An arginine stands out from a helix of RimP, a ribosome maturation factor from Bacteroidota, with a hydrophobic patch and the edge of a β-strand nearby. This is the site approached by a nanobody of 117 residues, numbered sequentially along the chain and not by an antibody scheme.

Target sequence: MIKRQEIEDLIAEQLEGTDQFLVELTINEANKIQVFLDSDSQLTITDCIKVSRQIESNLDREEDDFELNVSSAGLDLPLRKQRQYKKHLNKLMKIKTNNDETLLLRMDKVNDKSIEGIPLKKNKNAKKGAKKQFIELERVEIPFSSIIEGKIEVVF

Starting nanobody: QVQLVESGGGLVQPGGSLRLSCAASRSLSPSTIGGWYRQAPGKERESVASHVSPGVNVYADSVKGRFTISRDNAKNTVYLQMNSLKPEDTAVYYCTTYDEVTGEESWGQGTQVTVSS

The predicted pose of the binder on its target:
């Protein structure tokens, strides 16, 4: 039986001393292991291969067969770790809070326990060529503890 | 050096599929990583997928879930099955091999993939 903690420990060992980190690990009933990684800088496919080798070389296929896929976390995945937020400064984000409110935020500061930024409201009167597609609202600070989901918003 | 010949490129409409093949001139060792890179006009070459070993694959985020890499050792061939193709997948696709034991690296000449209506 493949234990989640063993895979996590192998990943942590491989990533020690780097700016890379585990974003998400899933293991299904058929022992399909999916690993999503990110970094504070740029994650390469070579970085992903090194992690795949660390996991593969320390598992015994004769005890448990498995399938392993390693990839970077993409823009289409929600941000799962607080650490991911810093490299997305000044990007537009969709933030869902724990009272089910959703806001569009241009995040410009990441603190230890919160993010800060300018909420935006879509300007429904904007026409093609208008200077502003969004109305800026009053600056807010949002604790990480109140964030259910954060995702990079691709606009236009 | 092993010689690599790509095939299977062409013109396809968005949402379509293609299967690229990369035939190697001799047997690929178990320590050989087979992979695919692509280069669009005016852009840097980027890694797409790598077959690290049986059941172990790595994918670029942009192709995860749409592309599948595989290897047939009996035919000395690495495949890239490309589904749900998008215009941004348009590029020259290069097959590569890298032998982790010897350090030998090989590249094919490339095959053009064009996704356009």
């Amino acid at each position: 039986m493949i234990k989640r903690q063993e895979i996590e420990d192998l990943i942590a060992e491989q990533l020690e001393g780097t700016d890379q980190f585990l974003v998400e690990l899933t293991i299904n009933e058929a022992n399909k292991i999916q690993v999503f990684l990110d970094s504070d800088s740029q994650l390469t496919i070579t970085d992903c291969i090194k992690v795949s080798r660390q996991i593969e070389s320390n598992l015994d296929r004769e005890e448990d067969d498995f399938e392993l896929n390693v990839s970077s976390a993409g823009l289409d995945l929600p941000l799962r770790k607080q650490r991911q937020y810093k490299k997305h400064l000044n990007k537009l984000m969709k933030i869902k809070t724990n009272n089910d409110e959703t806001l569009l935020l241009r995040m410009d500061k990441v603190n230890d326990k919160s993010i800060e930024g300018i909420p935006l409201k879509k300007n429904k009167n904007a026409k093609k060529g208008a200077k502003k597609q969004f109305i800026e609202l009053e600056r807010v600070e949002i604790p990480f503890s109140s964030i259910i989901e954060g995702k990079i918003e691709v606009v236009f | 050096q092993v010689q690599l010949v790509e095939s299977g490129g062409g013109l396809v409409q968005p949402g379509g599929s293609l299967r690229l093949s990369c035939a190697a001139s001799r047997s690929l060792s178990p320590s050989t990583i087979g992979g695919w890179y692509r280069q669009a006009p005016g852009k840097e070459r980027e890694s797409v997928a790598s077959h690290v070993s049986p059941g172990v694959n790595v994918y670029a985020d942009s192709v995860k879930g749409r592309f599948t890499i595989s290897r047939d050792n009996a035919k000395n061939t690495v495949y890239l099955q490309m589904n749900s193709l998008k215009p941004e997948d348009t590029a020259v696709y290069y097959c590569t091999t890298y032998d982790e034991v010897t350090g030998e690296e090989s590249w094919g000449q490339g095959t053009q993939v064009t996704v356009s209506s």

All structures here are computed, and each mutant's effect is inferred from its predicted interface, not measured.

In the starting model, the target's arginine, Arg53, forms a salt bridge with Glu100 in the binder's CDR3. The CDR2 backbone at Gly55, Asn57 and Tyr59 pairs with the target's strand at Leu68 and Val70, while the binder's Ile33, Val52 and Val58 gather around the target's Ile49. This design is the initial running best, and each mutant is built on and compared with the running best of the moment.

The first mutant, S50L with E100Q, underperforms badly in silico. The binder's Ser50 only grazes the target's Ile49, and leucine adds bulk there, while glutamine removes the charge that pairs with Arg53. Either could be costly, but the mutant has no reliable docked structure in which to check.

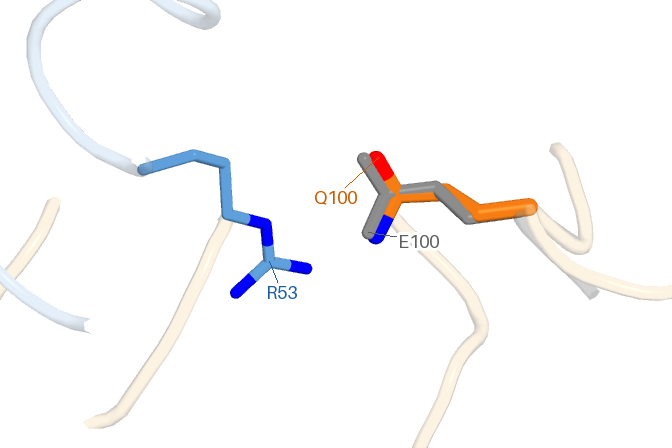
E100Q overlaid on the earlier pose near Arg53, with the old side chain gray, the new one orange and target residues blue. Dashes in these pictures mark polar contacts in a single prediction; a bond that most other predictions lack is treated as absent in the text.

The pair V52L and G55R is predicted to weaken binding sharply. The binder's Val52 rests against the target's Ile49 and Arg53, and Gly55 bonds to the backbone of Leu68. Glycine can adopt backbone angles that arginine finds difficult, so the strand pairing may suffer, although the model cannot place this mutant with confidence.

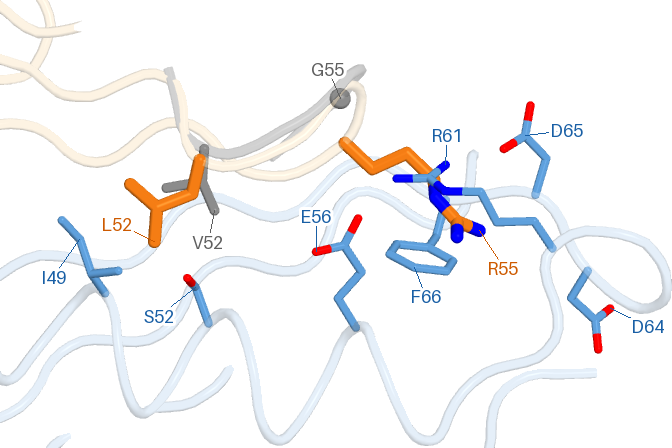
G55R and V52L overlaid on the earlier pose, near the target's Ile49, Glu56, Arg61 and Phe66.

With P54E and N57S, the design comes out behind in the prediction, and its docking is uncertain. Both original residues bond through backbone, Pro54 to the target's Arg61 and Asn57 to Leu68 and Val70. New side chains need not break such bonds, so the contacts do not explain the loss.

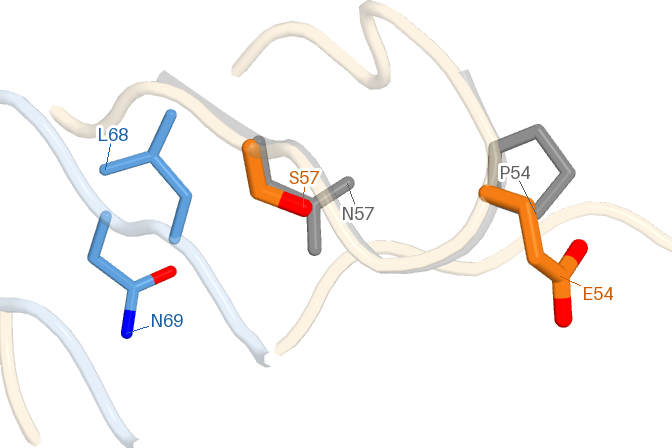
N57S and P54E, with the target's Leu68 and Asn69.

S50R with N57F is predicted to be strongly deleterious. No dependable binding mode emerges. A long, charged arginine may fit poorly where the small Ser50 sits by the target's hydrophobic helix face, but its effect cannot be separated from that of the phenylalanine along the strand.

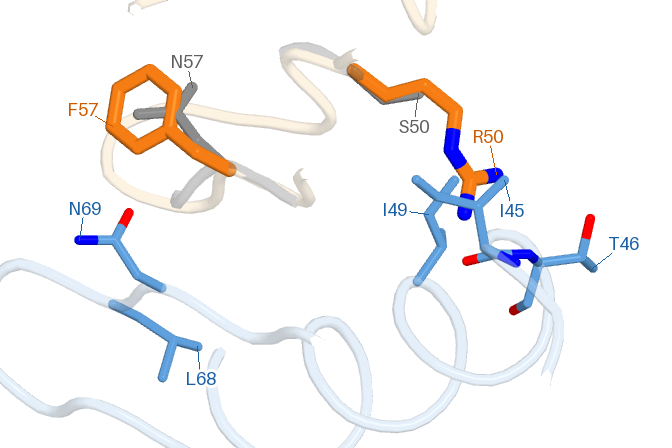
N57F and S50R overlaid on the earlier pose, near the target's Ile45, Ile49, Leu68 and Asn69.

Combining S31D with V52L leaves the mutant far behind in the prediction, again without a settled position. Ser31, in CDR1, has no persistent contact with the target. Suspicion therefore falls on V52L, since leucine reaches farther than valine and may crowd the helix at Ile49 and Arg53.

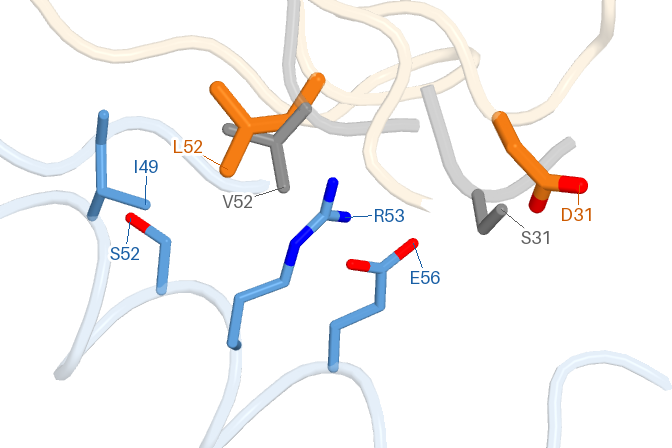
V52L and S31D, with the target's Ile49, Ser52, Arg53 and Glu56.

The mutant carrying V52A and G55R underperforms in silico. Alanine offers less surface to the target's helix than valine, and the strand-pairing glycine is again replaced. With the docking unresolved, both remain plausible causes.

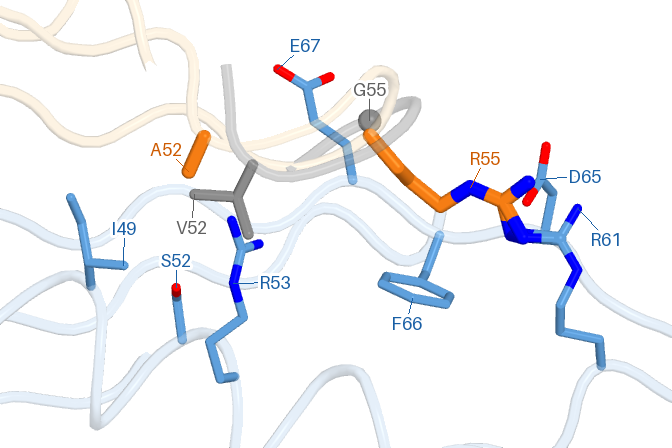
G55R and V52A, with target residues including Ile49, Arg53, Arg61 and Phe66.

Together, S29G, G34S, P54E and G55R are predicted to be deleterious. The two CDR1 positions have no lasting target contact, whereas the CDR2 pair adjoins the target's Arg61 and Leu68. No trustworthy complex results, and the recurrence of G55R suggests, without proving, that this turn needs its glycine.

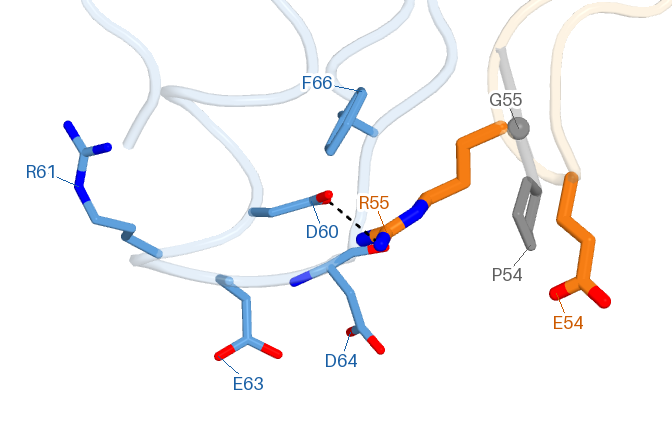
G55R and P54E, with the target's Asp60, Arg61, Glu63, Asp64 and Phe66.

S53A with V101R is predicted to be neutral, and the running best stays. The binder's Ser53 donates a hydrogen bond to the target's Glu56, whereas alanine simply rests against it. Position 101 makes no regular contact as valine or arginine. The serine's hydrogen bond thus appears dispensable.

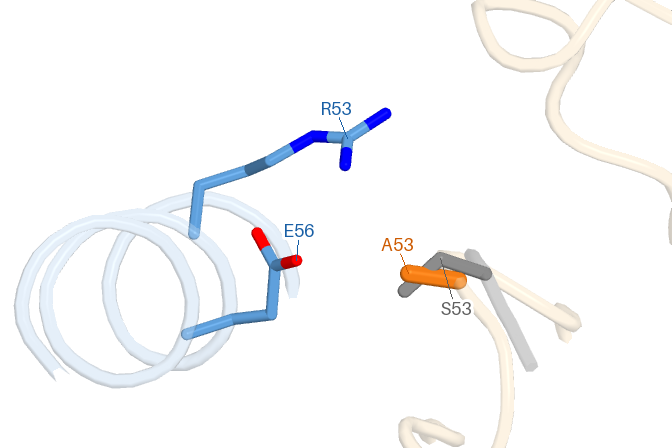
S53A, with the target's Arg53 and Glu56.

A mutant with S53T, G55R, V56A and V58A falls far behind in the prediction and cannot be docked reliably. The binder's Val56 covers the target's Glu56 and Leu68, and Val58 nestles among Ile45, Cys48, Ile49 and Val70. Trimming both to alanine probably sacrifices hydrophobic packing, though the mutations at 53 and 55 may contribute.

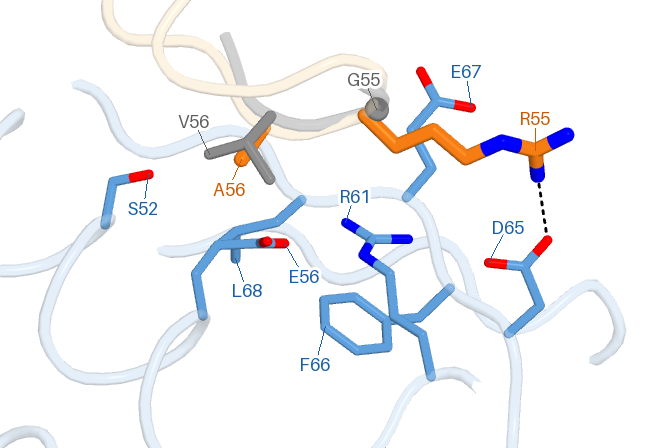
G55R and V56A, with target residues including Glu56, Arg61, Phe66 and Leu68.

P54Y with V58I outperforms the running best in silico. Tyr54 keeps the backbone hydrogen bond to the target's Arg61 and adds packing against it. Ile58 meets the same hydrophobic residues as valine, and its extra carbon may fill the space between helix and strand more fully. Meanwhile, the binder's Val52 loses its contact with Ile49 and its backbone bond to Arg53. Neither mutation can be credited alone, and both are carried forward in the new running best.

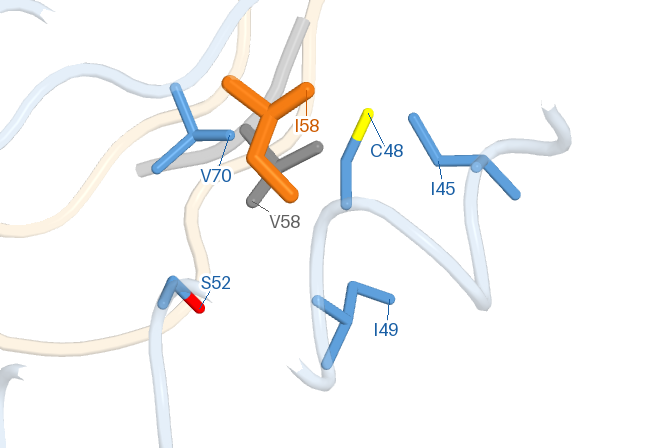
V58I, with the target's Ile45, Cys48, Ile49, Ser52 and Val70.

The set I33L, V52T, S53T and Y59F is predicted to weaken binding greatly. Leucine and phenylalanine are conservative replacements for residues touching the target's Ile49 and Asn69. The threonines put a hydroxyl where Val52 lies on Arg53 and a branch beside Glu56. These may be the greater disturbance, but the placement is too uncertain to tell.

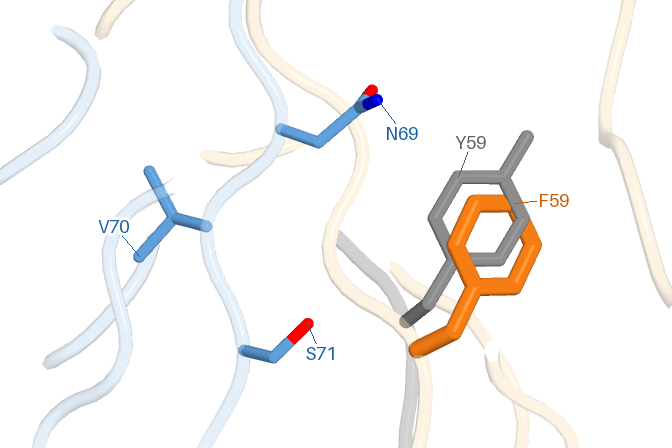
Y59F overlaid on the earlier pose, beside the target's Asn69, Val70 and Ser71.

With V52W, Y54D, N57V and Y59T, the design underperforms by a wide margin in silico, and no credible complex forms. Tryptophan is probably too large for the valine's place against the target's helix. The mutant also gives up the aromatic rings that pack on Arg61 and Asn69, so the cause remains open.

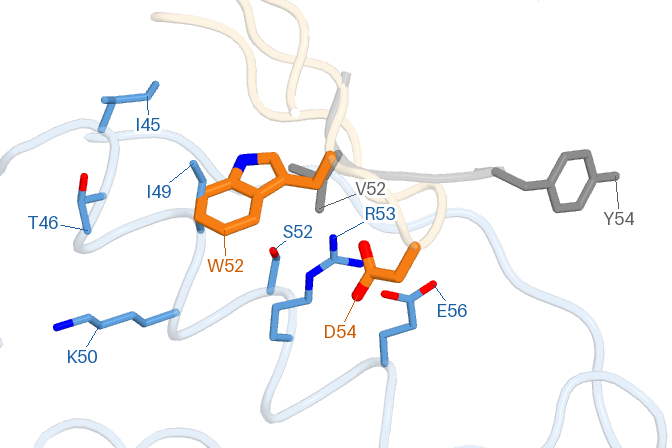
V52W and Y54D overlaid on the earlier pose, near target residues including Ile49, Arg53 and Glu56.

S53H, N57M, Y59L and E100Y together are predicted to be highly deleterious. The model finds no convincing fit. As in the first mutant, the salt bridge to the target's Arg53 is forfeited, which hints that the charge matters, but the side chains facing Glu56 and the strand change too.

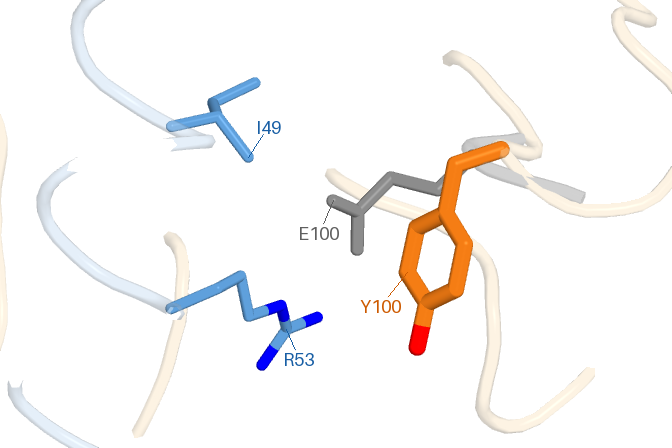
E100Y overlaid on the earlier pose, near the target's Ile49 and Arg53.

Pairing N57Y with Y59N puts the mutant well behind in the prediction, with its orientation in doubt. The binder's Tyr59 lies over the target's Asn69 and bonds through its backbone to Val70 and Ser71. Asparagine is smaller, more polar and less inclined to form a strand, so it may loosen this pairing.

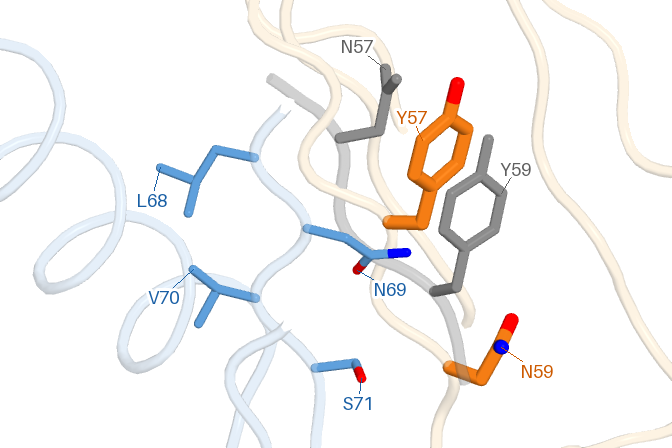
N57Y and Y59N, with the target's strand from Leu68 to Ser71.

Y54E with N57Y is predicted to be beneficial. Glu54 gives up the tyrosine's packing on the target's Arg61 but retains the backbone bond, and no salt bridge appears. Tyr57 preserves the pairing with Leu68 and Val70 and lays its ring on Glu67. Both mutations enter the running best. Since N57Y is accepted here, Y59N becomes the likelier cause of the preceding loss.

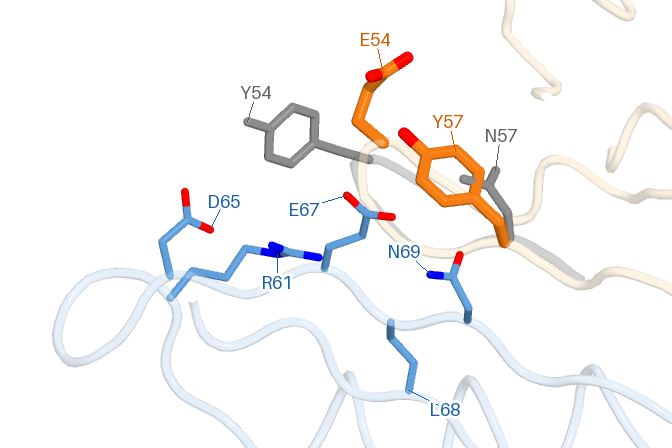
N57Y and Y54E, with the target's Arg61, Asp65, Glu67, Leu68 and Asn69.

The mutant S50D with E54N underperforms severely in silico and lacks a well-defined docking. Ser50 now brushes the target's Ile45, and an aspartate there may bury a charge without a partner. Position 54 bonds through its backbone and has accepted varied side chains, making it the weaker suspect.

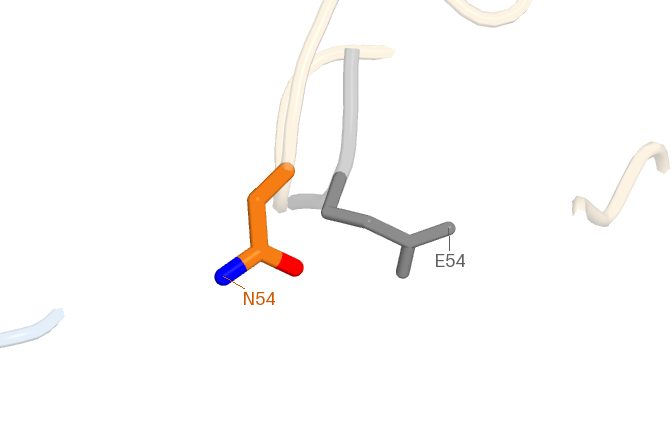
E54N, with no target residue close enough to be drawn.

Y57S with Y59F comes out level in the prediction, leaving the running best unchanged. Ser57 loses the packing on the target's Glu67 but keeps the strand pairing. Phe59 still covers Asn69 and gains a backbone bond with Ser72. Unless these effects cancel, neither the ring at 57 nor the hydroxyl at 59 is essential.

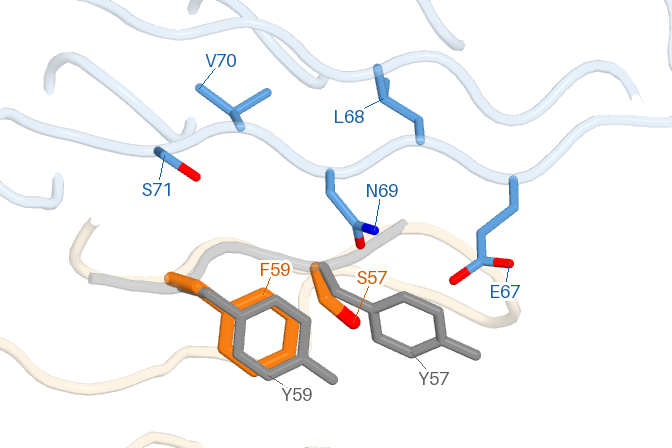
Y59F and Y57S, with the target's strand from Glu67 to Ser71.

The combination I33L, S50T, E54Q and Y59I is predicted to strengthen binding. Leu33 stays on the target's Ile49, Thr50 only skims Ile45, and Gln54 keeps the backbone bond to Arg61. Ile59 packs on Asn69 and makes a backbone hydrogen bond to it, replacing the tyrosine's bonds to Val70 and Ser71. The binder's framework Lys64 gains packing on the target's Gln34. Isoleucine favors strands, which may help, but no mutation is isolated, and all four are kept.

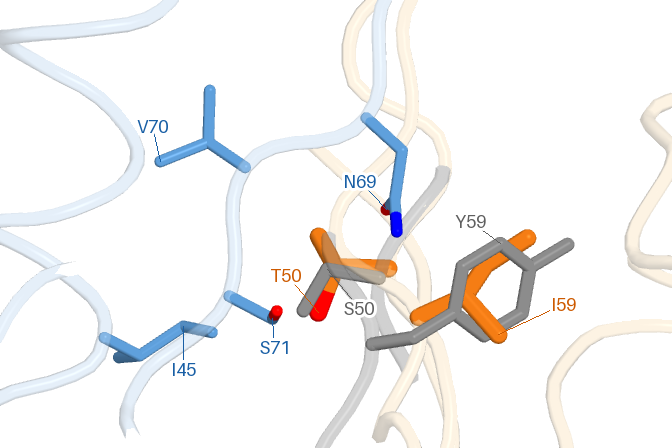
Y59I and S50T, with the target's Ile45, Asn69, Val70 and Ser71.

This mutant is the overall best, differing from the start by I33L, S50T, P54Q, N57Y, V58I and Y59I. It comes out far ahead of the start in the prediction, although confidence in its modelled interface is only moderate.

Final nanobody: QVQLVESGGGLVQPGGSLRLSCAASRSLSPSTLGGWYRQAPGKERESVATHVSQGVYIIADSVKGRFTISRDNAKNTVYLQMNSLKPEDTAVYYCTTYDEVTGEESWGQGTQVTVSS

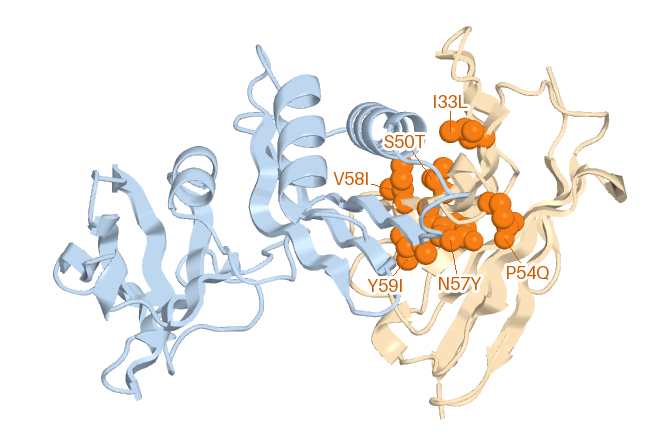
The final complex, with the target pale blue, the binder pale orange and side chains that differ from the start as orange spheres.

The predictions favor a binder whose CDR2 pairs with the target's strand at Leu68 and Val70 while covering the adjacent helix. That means glycine at binder position 55, valine at 52 and 56, isoleucine at 58 for the hydrophobic patch, and leucine or isoleucine at 33 against Ile49. Position 59 suits an aromatic residue or isoleucine over Asn69, and glutamate at 100 complements Arg53. Positions 54 and 57 bond through backbone and allow more variety, depending on their neighbors. At the margins, the framework's Lys43, Asp61 and Lys64 meet the target's Phe156, Phe36 and Leu77, and Gln34, respectively.

The predictions disfavor anything bulkier than threonine or charged at 50, replacing Val52, arginine at 55, alanines at 56 and 58, small polar residues at 59 and loss of the charge at 100. Each warning is tentative, because every mutant carries more than one mutation.